# Substitutions in a minibinder against gas vesicle protein GvpO

The target was the gas vesicle protein GvpO from Bacillaceae.

Target sequence: MKTEEIISTTKDYFREYLAPVHRITAITSRGKNWEVGVEVIEEKEYMKRYGRDQLIGTYLVRLDEDLEVTSFERTSLRKRTSTSIHGEEEAE

Starting binder sequence: EESFLELADRLVPLARDVESQVAIERWARFASREAEDPAVQLLRRAAEAMLAGDPEEGLRILERVEGISDSPEDRAFRRVLERIAERLRRQ

The predicted pose of the binder on its target:
């Protein structure tokens, strides 16, 4: 099944060359090619012990018709635990 | 203050192929763990020079890295920066 193959290939690529996939968020067909949404748990490097925060990197990965990764880009980087718990309604 | 991952995101559009992008990403993660390494800091400054459109400054900095790093991540990243510099010089 192409979908299972796409997921497996993407996870293997990230594990081998980048960082382990936390979650596959989307798979989109783009003609003969594929786009895959990926989340990775990242750590801030400044403070080497990032126990305070974990960062989530969101990636867009492109695969060709042979299911080889042709490009990837990080589309966002944000705190994993930055959800508003205090319930503030207005942002500055 | 910019993280190495954020620096990598700025560099990736200058890369032309996925192998170069992988080298950038692997280096960014390596650099995150080795931020105090003088070679890592010089490479960061060379990358910033490339992003500023100053390939001559970037190349001068890269020459200083050659003698102070043995890591495969630094070597691969340096080669990527050299290719970026050559492209910038032709513009």
């Amino acid at each position: 099944m192409k979908t299972e193959e796409i997921i497996s290939t993407t996870k293997d690529y990230f594990r081998e060359y980048l960082a382990p996939v936390h979650r596959i968020t989307a798979i989109t067909s783009r003609g003969k090619n594929w786009e895959v949404g990926v989340e990775v748990i990242e750590e801030k490097e400044y403070m080497k012990r990032y126990g305070r925060d974990q960062l989530i990197g969101t990636y867009l990965v492109r695969l060709d018709e042979d299911l080889e990764v042709t490009s990837f880009e990080r589309t966002s980087l944000r705190k994993r635990t930055s959800t508003s718990i205090h319930g503030e309604e207005e942002a500055e | 203050e910019e993280s190495f991952l954020e620096l990598a995101d700025r560099l990736v559009p200058l890369a032309r192929d996925v192998e170069s992008q992988v080298a950038i990403e692997r280096w960014a993660r390596f650099a995150s763990r080795e931020a105090e390494d003088p070679a890592v800091q010089l490479l960061r400054r060379a990358a910033e020079a490339m992003l500023a459109g100053d390939p001559e400054e970037g190349l001068r900095i890269l020459e200083r890295v050659e003698g102070i790093s043995d890591s495969p991540e630094d070597r691969a990243f340096r080669r990527v920066l050299e290719r970026i510099a050559e492209r910038l010089r032709r513009q």

All structures and binding outcomes described here were predicted by computation, not measured.

## 1. Ala8Val

The Ala8Val variant was predicted to bind far better than the starting design. In the binder's first helix, Ala8 had only grazed target Arg74, whereas valine rested against target Tyr46. Binder Glu1 gained a backbone hydrogen bond to target Lys48, and binder Ser3 met Met47 and Lys48. Binder Leu5 lost its contact with Glu42 and its backbone hydrogen bond to Arg74, and binder Glu25 lost its salt bridge to Arg74. The larger nonpolar group probably favored a new seating of the N-terminal end around Tyr46. Val8 was carried forward.

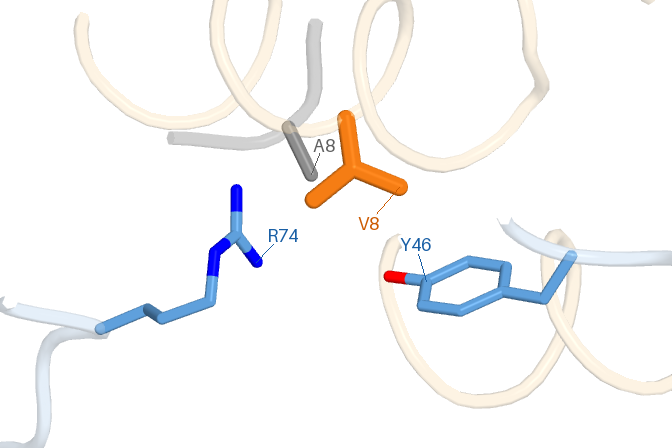
Ala8Val beside target Tyr46 and Arg74, with the old side chain gray, the new one orange and target residues blue. Each close-up shows one of several predicted models, with close polar atoms joined by dashes; the text follows the consensus of the predictions, so the two can differ.

## 2. Ser3Asn

Ser3Asn gave a much looser predicted binder than the best design so far. In the binder's N-terminal loop, serine had lain against target Met47 and Lys48, but asparagine merely brushed Leu55. Binder Glu1 lost its bond to Lys48, and binder Phe4 lost both its packing and its main-chain hydrogen bond with target Tyr46, although binder Glu25 regained its salt bridge. The larger amide apparently did not fit this arrangement of the loop, and serine stayed.

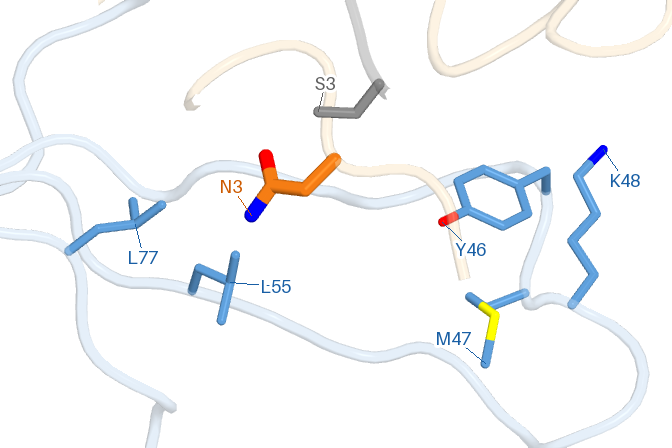
Ser3Asn with target Tyr46, Met47, Lys48, Leu55 and Leu77.

## 3. Phe4Val and Arg29Asn

The outcome of Phe4Val with Arg29Asn was a large loss of predicted binding, and the variant could not be placed reliably. Binder Phe4 had leaned on target Tyr46. Arg29, in the binder's second helix, had touched target Leu18 and Tyr46, formed a salt bridge with Glu42 and hydrogen-bonded to Tyr59. Valine offers less surface than phenylalanine, and asparagine lacks arginine's reach and charge, so either could have been responsible. Neither was kept.

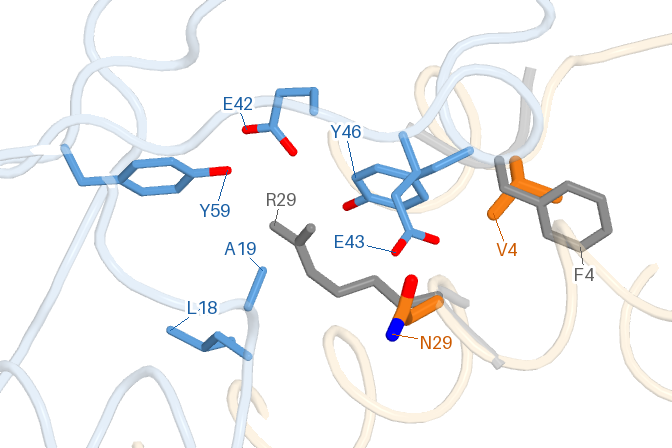
Phe4Val and Arg29Asn laid onto the earlier pose, with target Leu18, Glu42, Tyr46 and Tyr59 among the residues drawn.

## 4. Asp9Glu and Arg26Phe

The predicted effect of Asp9Glu with Arg26Phe was strongly detrimental, leaving no trustworthy model of the complex. Binder Asp9 had formed a salt bridge with target Arg74, and binder Arg26 a hydrogen bond to the backbone of target Glu16. Glutamate preserves the charge at a longer reach, while a phenyl ring cannot donate that hydrogen bond. Their separate costs were unknown, and both were discarded.

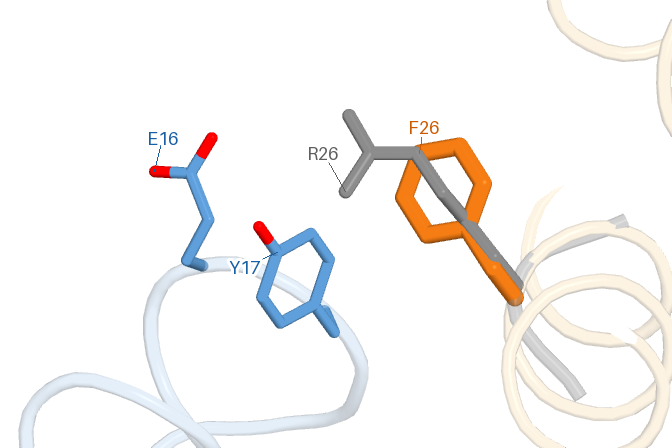
Arg26Phe laid onto the earlier pose beside target Glu16 and Tyr17.

## 5. Leu5Pro

The Leu5Pro variant was predicted to bind the target better. Binder Leu5 had touched target Tyr46, Met47, Arg74 and Leu77, and shared a main-chain hydrogen bond with Tyr46. Proline gave up that bond and nestled against Tyr46, Met47 and Tyr50. Binder Ser3 moved from Met47 and Lys48 to Arg49, Glu1 released Lys48, and Arg26 gained contact with target Tyr17.

Proline is usually tolerated in the first turn of a helix, where its ring may have stiffened the chain while presenting a compact surface to the tyrosines. This variant became the best design so far.

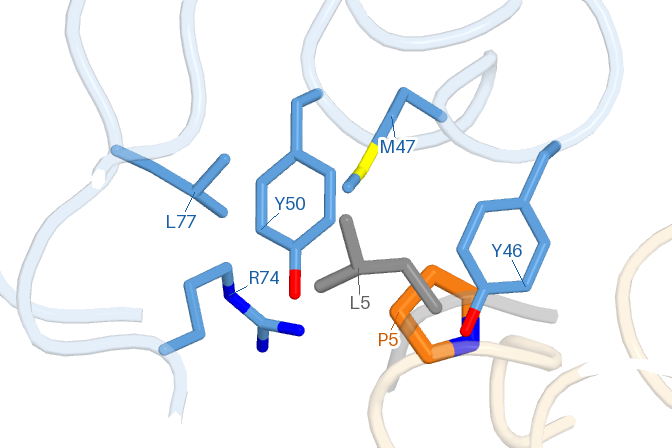
Leu5Pro with target Tyr46, Met47, Tyr50, Arg74 and Leu77.

## 6. Gln21Ile

Variant Gln21Ile behaved as a severely compromised binder in the prediction, with no dependable placement. Gln21, in the binder's second helix, had both lain against target Phe72 and hydrogen-bonded to its backbone. Isoleucine can supply nonpolar contact but has no polar group, which suggested that this target strand needed a hydrogen-bonding partner. Glutamine was retained.

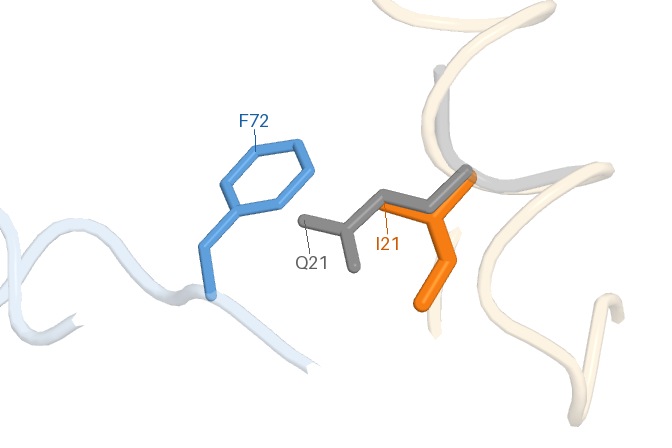
Gln21Ile laid onto the earlier pose beside target Phe72.

## 7. Arg26Phe and Ser32Tyr

The variant combining Arg26Phe and Ser32Tyr was predicted to bind far worse, and its position on the target was uncertain. Binder Arg26 had engaged the target's Glu16 backbone and Tyr17, while binder Ser32 had sat against Tyr46. Loss of the hydrogen bond, crowding at position 32, or both could explain the result. The pair was dropped.

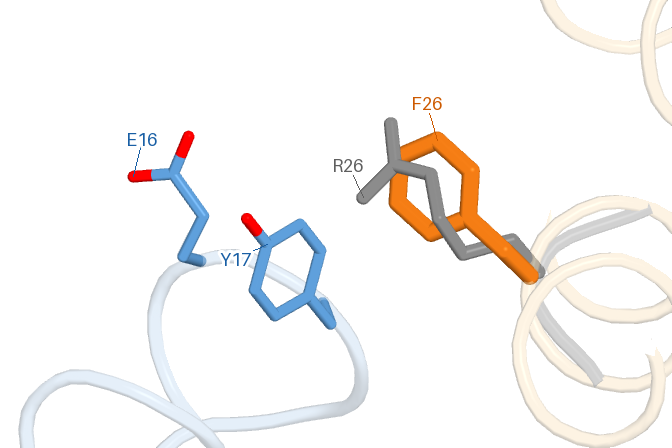
Arg26Phe superimposed on the earlier pose, with target Glu16 and Tyr17.

## 8. Ala28Gly and Ser32Val

Ala28Gly with Ser32Val produced a much looser predicted binder. Both original residues, a turn apart in the binder's second helix, had met target Tyr46. Valine kept its contact, but glycine scarcely reached the tyrosine, and binder Phe4 lost its hold there too. Removing the alanine methyl may have loosened the enclosure around Tyr46, although glycine and valine are also both poor helix formers. Neither could be blamed alone, and neither was kept.

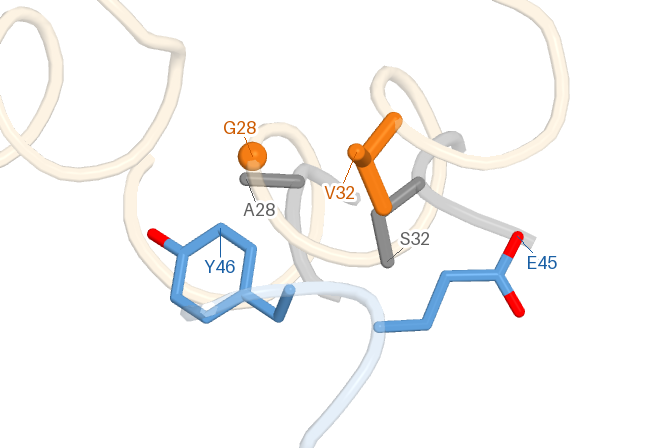
Ala28Gly and Ser32Val beside target Glu45 and Tyr46.

## 9. Glu1Asp

The outcome of Glu1Asp was no real change in predicted binding. The binder's first residue kept a backbone hydrogen bond to target Arg49, and aspartate added a salt bridge to it. An ion pair at a mobile, solvated chain end often contributes little, which may explain the indifference. Glu1 remained.

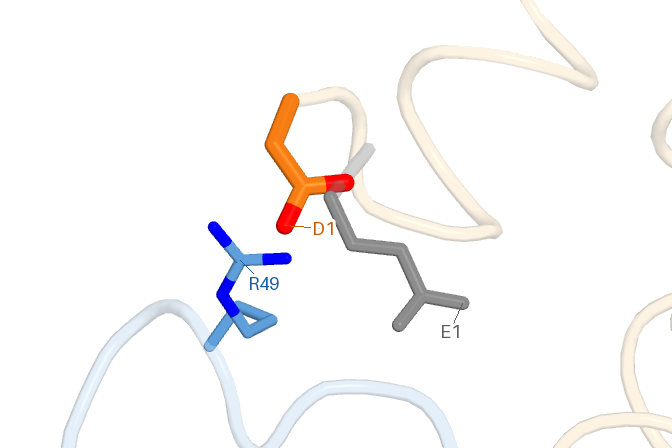
Glu1Asp beside target Arg49.

## 10. Arg26Trp

The effect of Arg26Trp on computed binding was strongly unfavorable, and no credible arrangement emerged. Tryptophan might in principle have stacked on target Tyr17, but its rigid ring probably could not reproduce binder Arg26's reach to the Glu16 backbone. This single substitution agreed with both variants containing Phe26 in suggesting that an aromatic ring was a poor replacement. Arginine stayed.

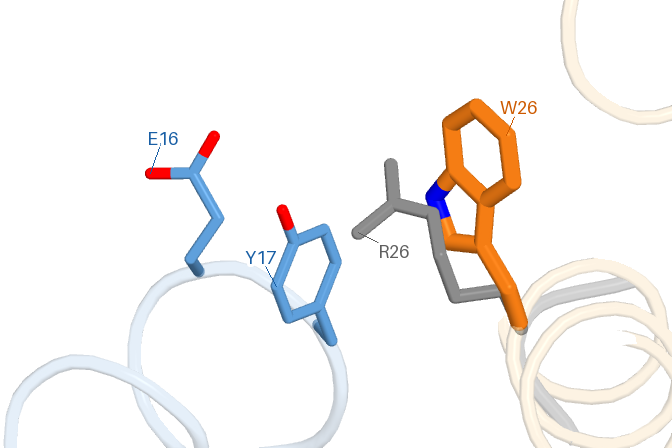
Arg26Trp laid onto the earlier pose beside target Glu16 and Tyr17.

## 11. Glu6Arg and Val8Met

With Glu6Arg and Val8Met, the binder was predicted to bind much worse and could not be positioned with confidence. By this stage, binder Glu6 only skimmed target Tyr50, and Val8 only skimmed Tyr46. Such slight contacts did not explain the size of the loss, and the charge reversal could not be separated from the longer side chain. Both were set aside.

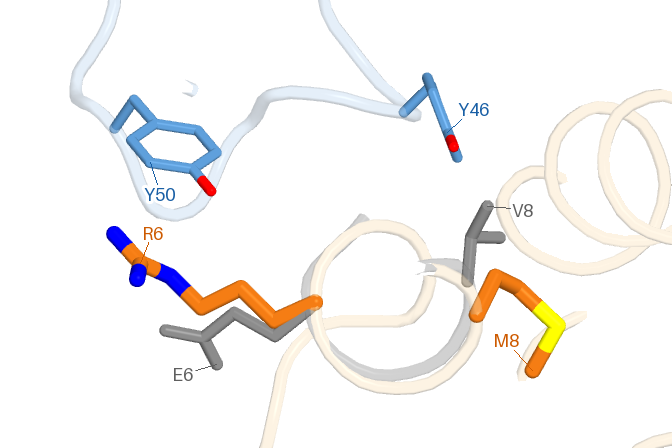
Glu6Arg and Val8Met laid onto the earlier pose near target Tyr46 and Tyr50.

## 12. Glu2Leu and Glu25Leu

The variant with Glu2Leu and Glu25Leu behaved as a greatly weakened binder in the prediction, without a reliable bound position. Binder Glu2 had hardly reached target Arg49, but Glu25 had lain against Leu18 and Phe72. Those nonpolar neighbors might seem to suit leucine, yet the substitutions also removed two negative charges near target arginines. Neither was adopted.

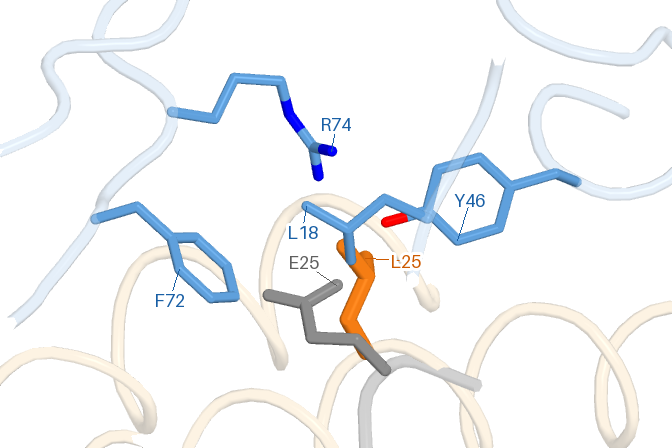
Glu25Leu with target Leu18, Tyr46, Phe72 and Arg74.

## 13. Arg29Tyr

The Arg29Tyr variant was a far worse predicted binder, and its placement was unresolved. Binder Arg29 had combined a salt bridge to target Glu42, a hydrogen bond to Tyr59 and contact with Tyr46. Tyrosine can pack and hydrogen-bond but cannot form that salt bridge. As with asparagine in step 3, the missing flexible, positively charged side chain was a plausible cause. Arg29 was retained.

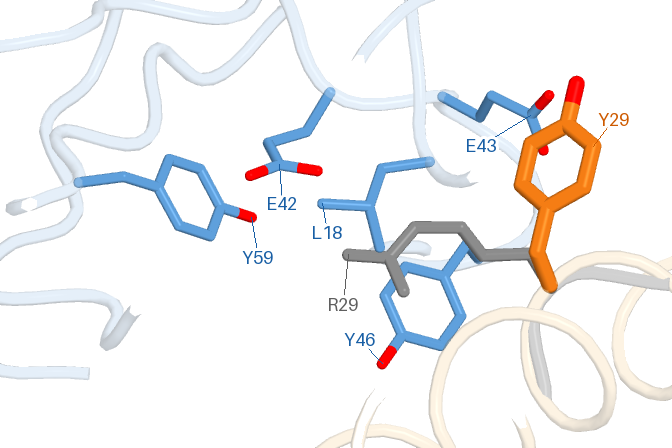
Arg29Tyr laid onto the earlier pose with target Leu18, Glu42, Glu43, Tyr46 and Tyr59.

## 14. Glu25Leu and Arg33Ser

Glu25Leu with Arg33Ser yielded a much looser predicted binder that lacked a convincing orientation. Leucine again replaced the binder glutamate beside target Leu18 and Phe72, while serine removed the charge that had paired binder Arg33 with target Glu43. The recurrence cast suspicion on Leu25 without isolating it. Both substitutions were rejected.

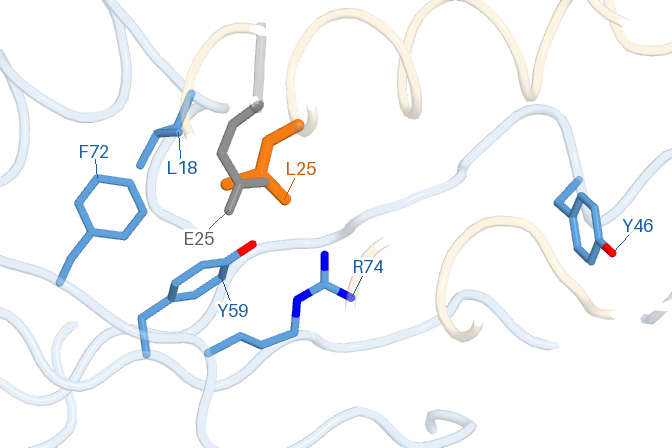
Glu25Leu with target Leu18, Tyr46, Tyr59, Phe72 and Arg74.

## 15. Glu1Gln and Ser3Asn

The outcome of Glu1Gln with Ser3Asn was a gain in predicted binding. Binder Gln1 lost the backbone hydrogen bond to target Arg49 and only brushed that residue, while Asn3 lay against Arg49 as serine had. These contacts did not explain the gain, and neither substitution could be credited alone.

Ser3Asn had been strongly unfavorable in step 2, when position 3 faced target Met47 and Lys48. The loop's shift after Leu5Pro, or the accompanying Gln1, may have accommodated it. Both substitutions were carried forward.

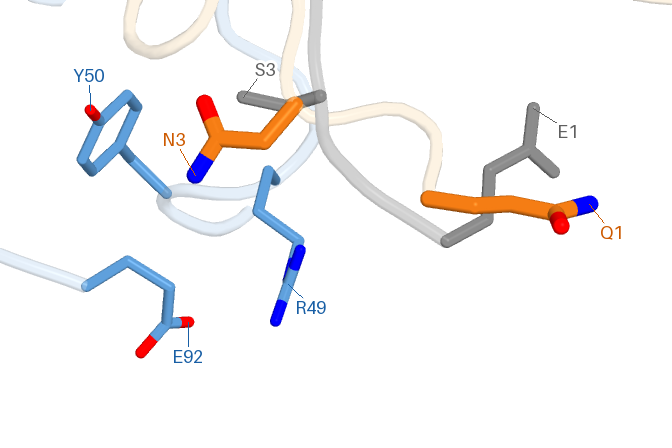
Glu1Gln and Ser3Asn with target Arg49, Tyr50 and Glu92.

## 16. Glu25Met

The predicted effect of Glu25Met was strongly detrimental. Methionine kept the binder's contacts with target Leu18 and Phe72 and added Tyr59. Binder Pro5, Asp9 and Val18 gained contacts with target Leu77, Arg74 and Tyr13, respectively. However, binder Asn3 left Arg49, Phe4 left Tyr46 and Pro5 left Met47.

The added nonpolar contact thus seemed to come at the expense of the N-terminal seating. Together with the Leu25 variants, this suggested a preference for glutamate, perhaps because of nearby target Arg74, although the best design so far had no salt bridge between them. Glu25 stayed.

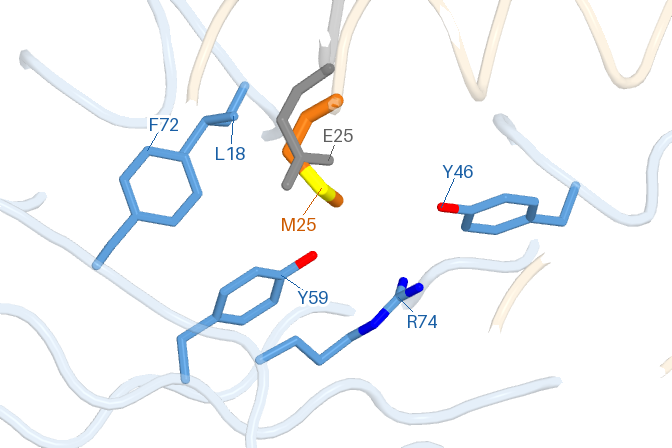
Glu25Met with target Leu18, Tyr46, Tyr59, Phe72 and Arg74.

## What the predictions favored

The best design overall came from step 15 and carried Glu1Gln, Ser3Asn, Leu5Pro and Ala8Val. It was predicted to bind far better than the starting design, with a confidently modelled interface.

Final binder sequence: QENFPELVDRLVPLARDVESQVAIERWARFASREAEDPAVQLLRRAAEAMLAGDPEEGLRILERVEGISDSPEDRAFRRVLERIAERLRRQ

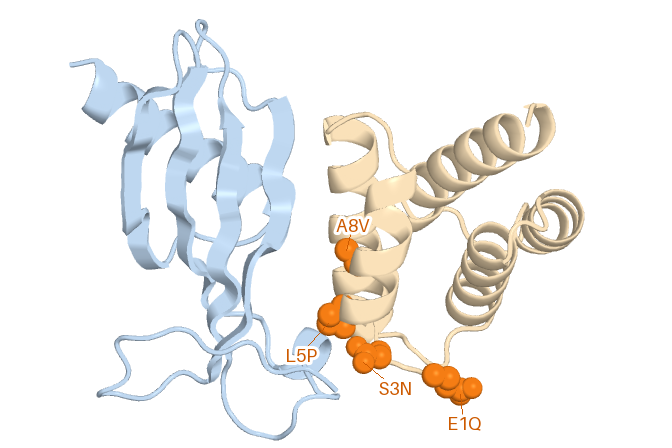
The final complex, with the target pale blue, the binder pale orange and side chains that differ from the start shown as orange spheres.

The predictions favored surrounding target Tyr46 with the binder's aromatic Phe4, compact Pro5 and small Ala28 and Ser32. Pro5 also reached target Met47 and Tyr50, and valine was preferred to alanine at binder position 8. A second nonpolar patch, around target Phe72, Tyr13 and Tyr17, was covered by binder Val18 and Val22, which were never varied.

Around these patches, the predictions favored specific polar side chains on the binder: Gln21 for the target's Phe72 backbone, Arg26 for the Glu16 backbone, Arg29 for Glu42 and Tyr59, and glutamate at position 25. Binder Asp9 and Arg33 paired with target Arg74 and Glu43, though neither was tested alone.

The changes to avoid, by these predictions, were nonpolar or aromatic replacements at binder positions 21, 25, 26 and 29, even where the neighboring target surface looked hydrophobic. All the retained substitutions lay near the N-terminus, where the value of a side chain appeared to depend on its neighbors and on how the loop was seated.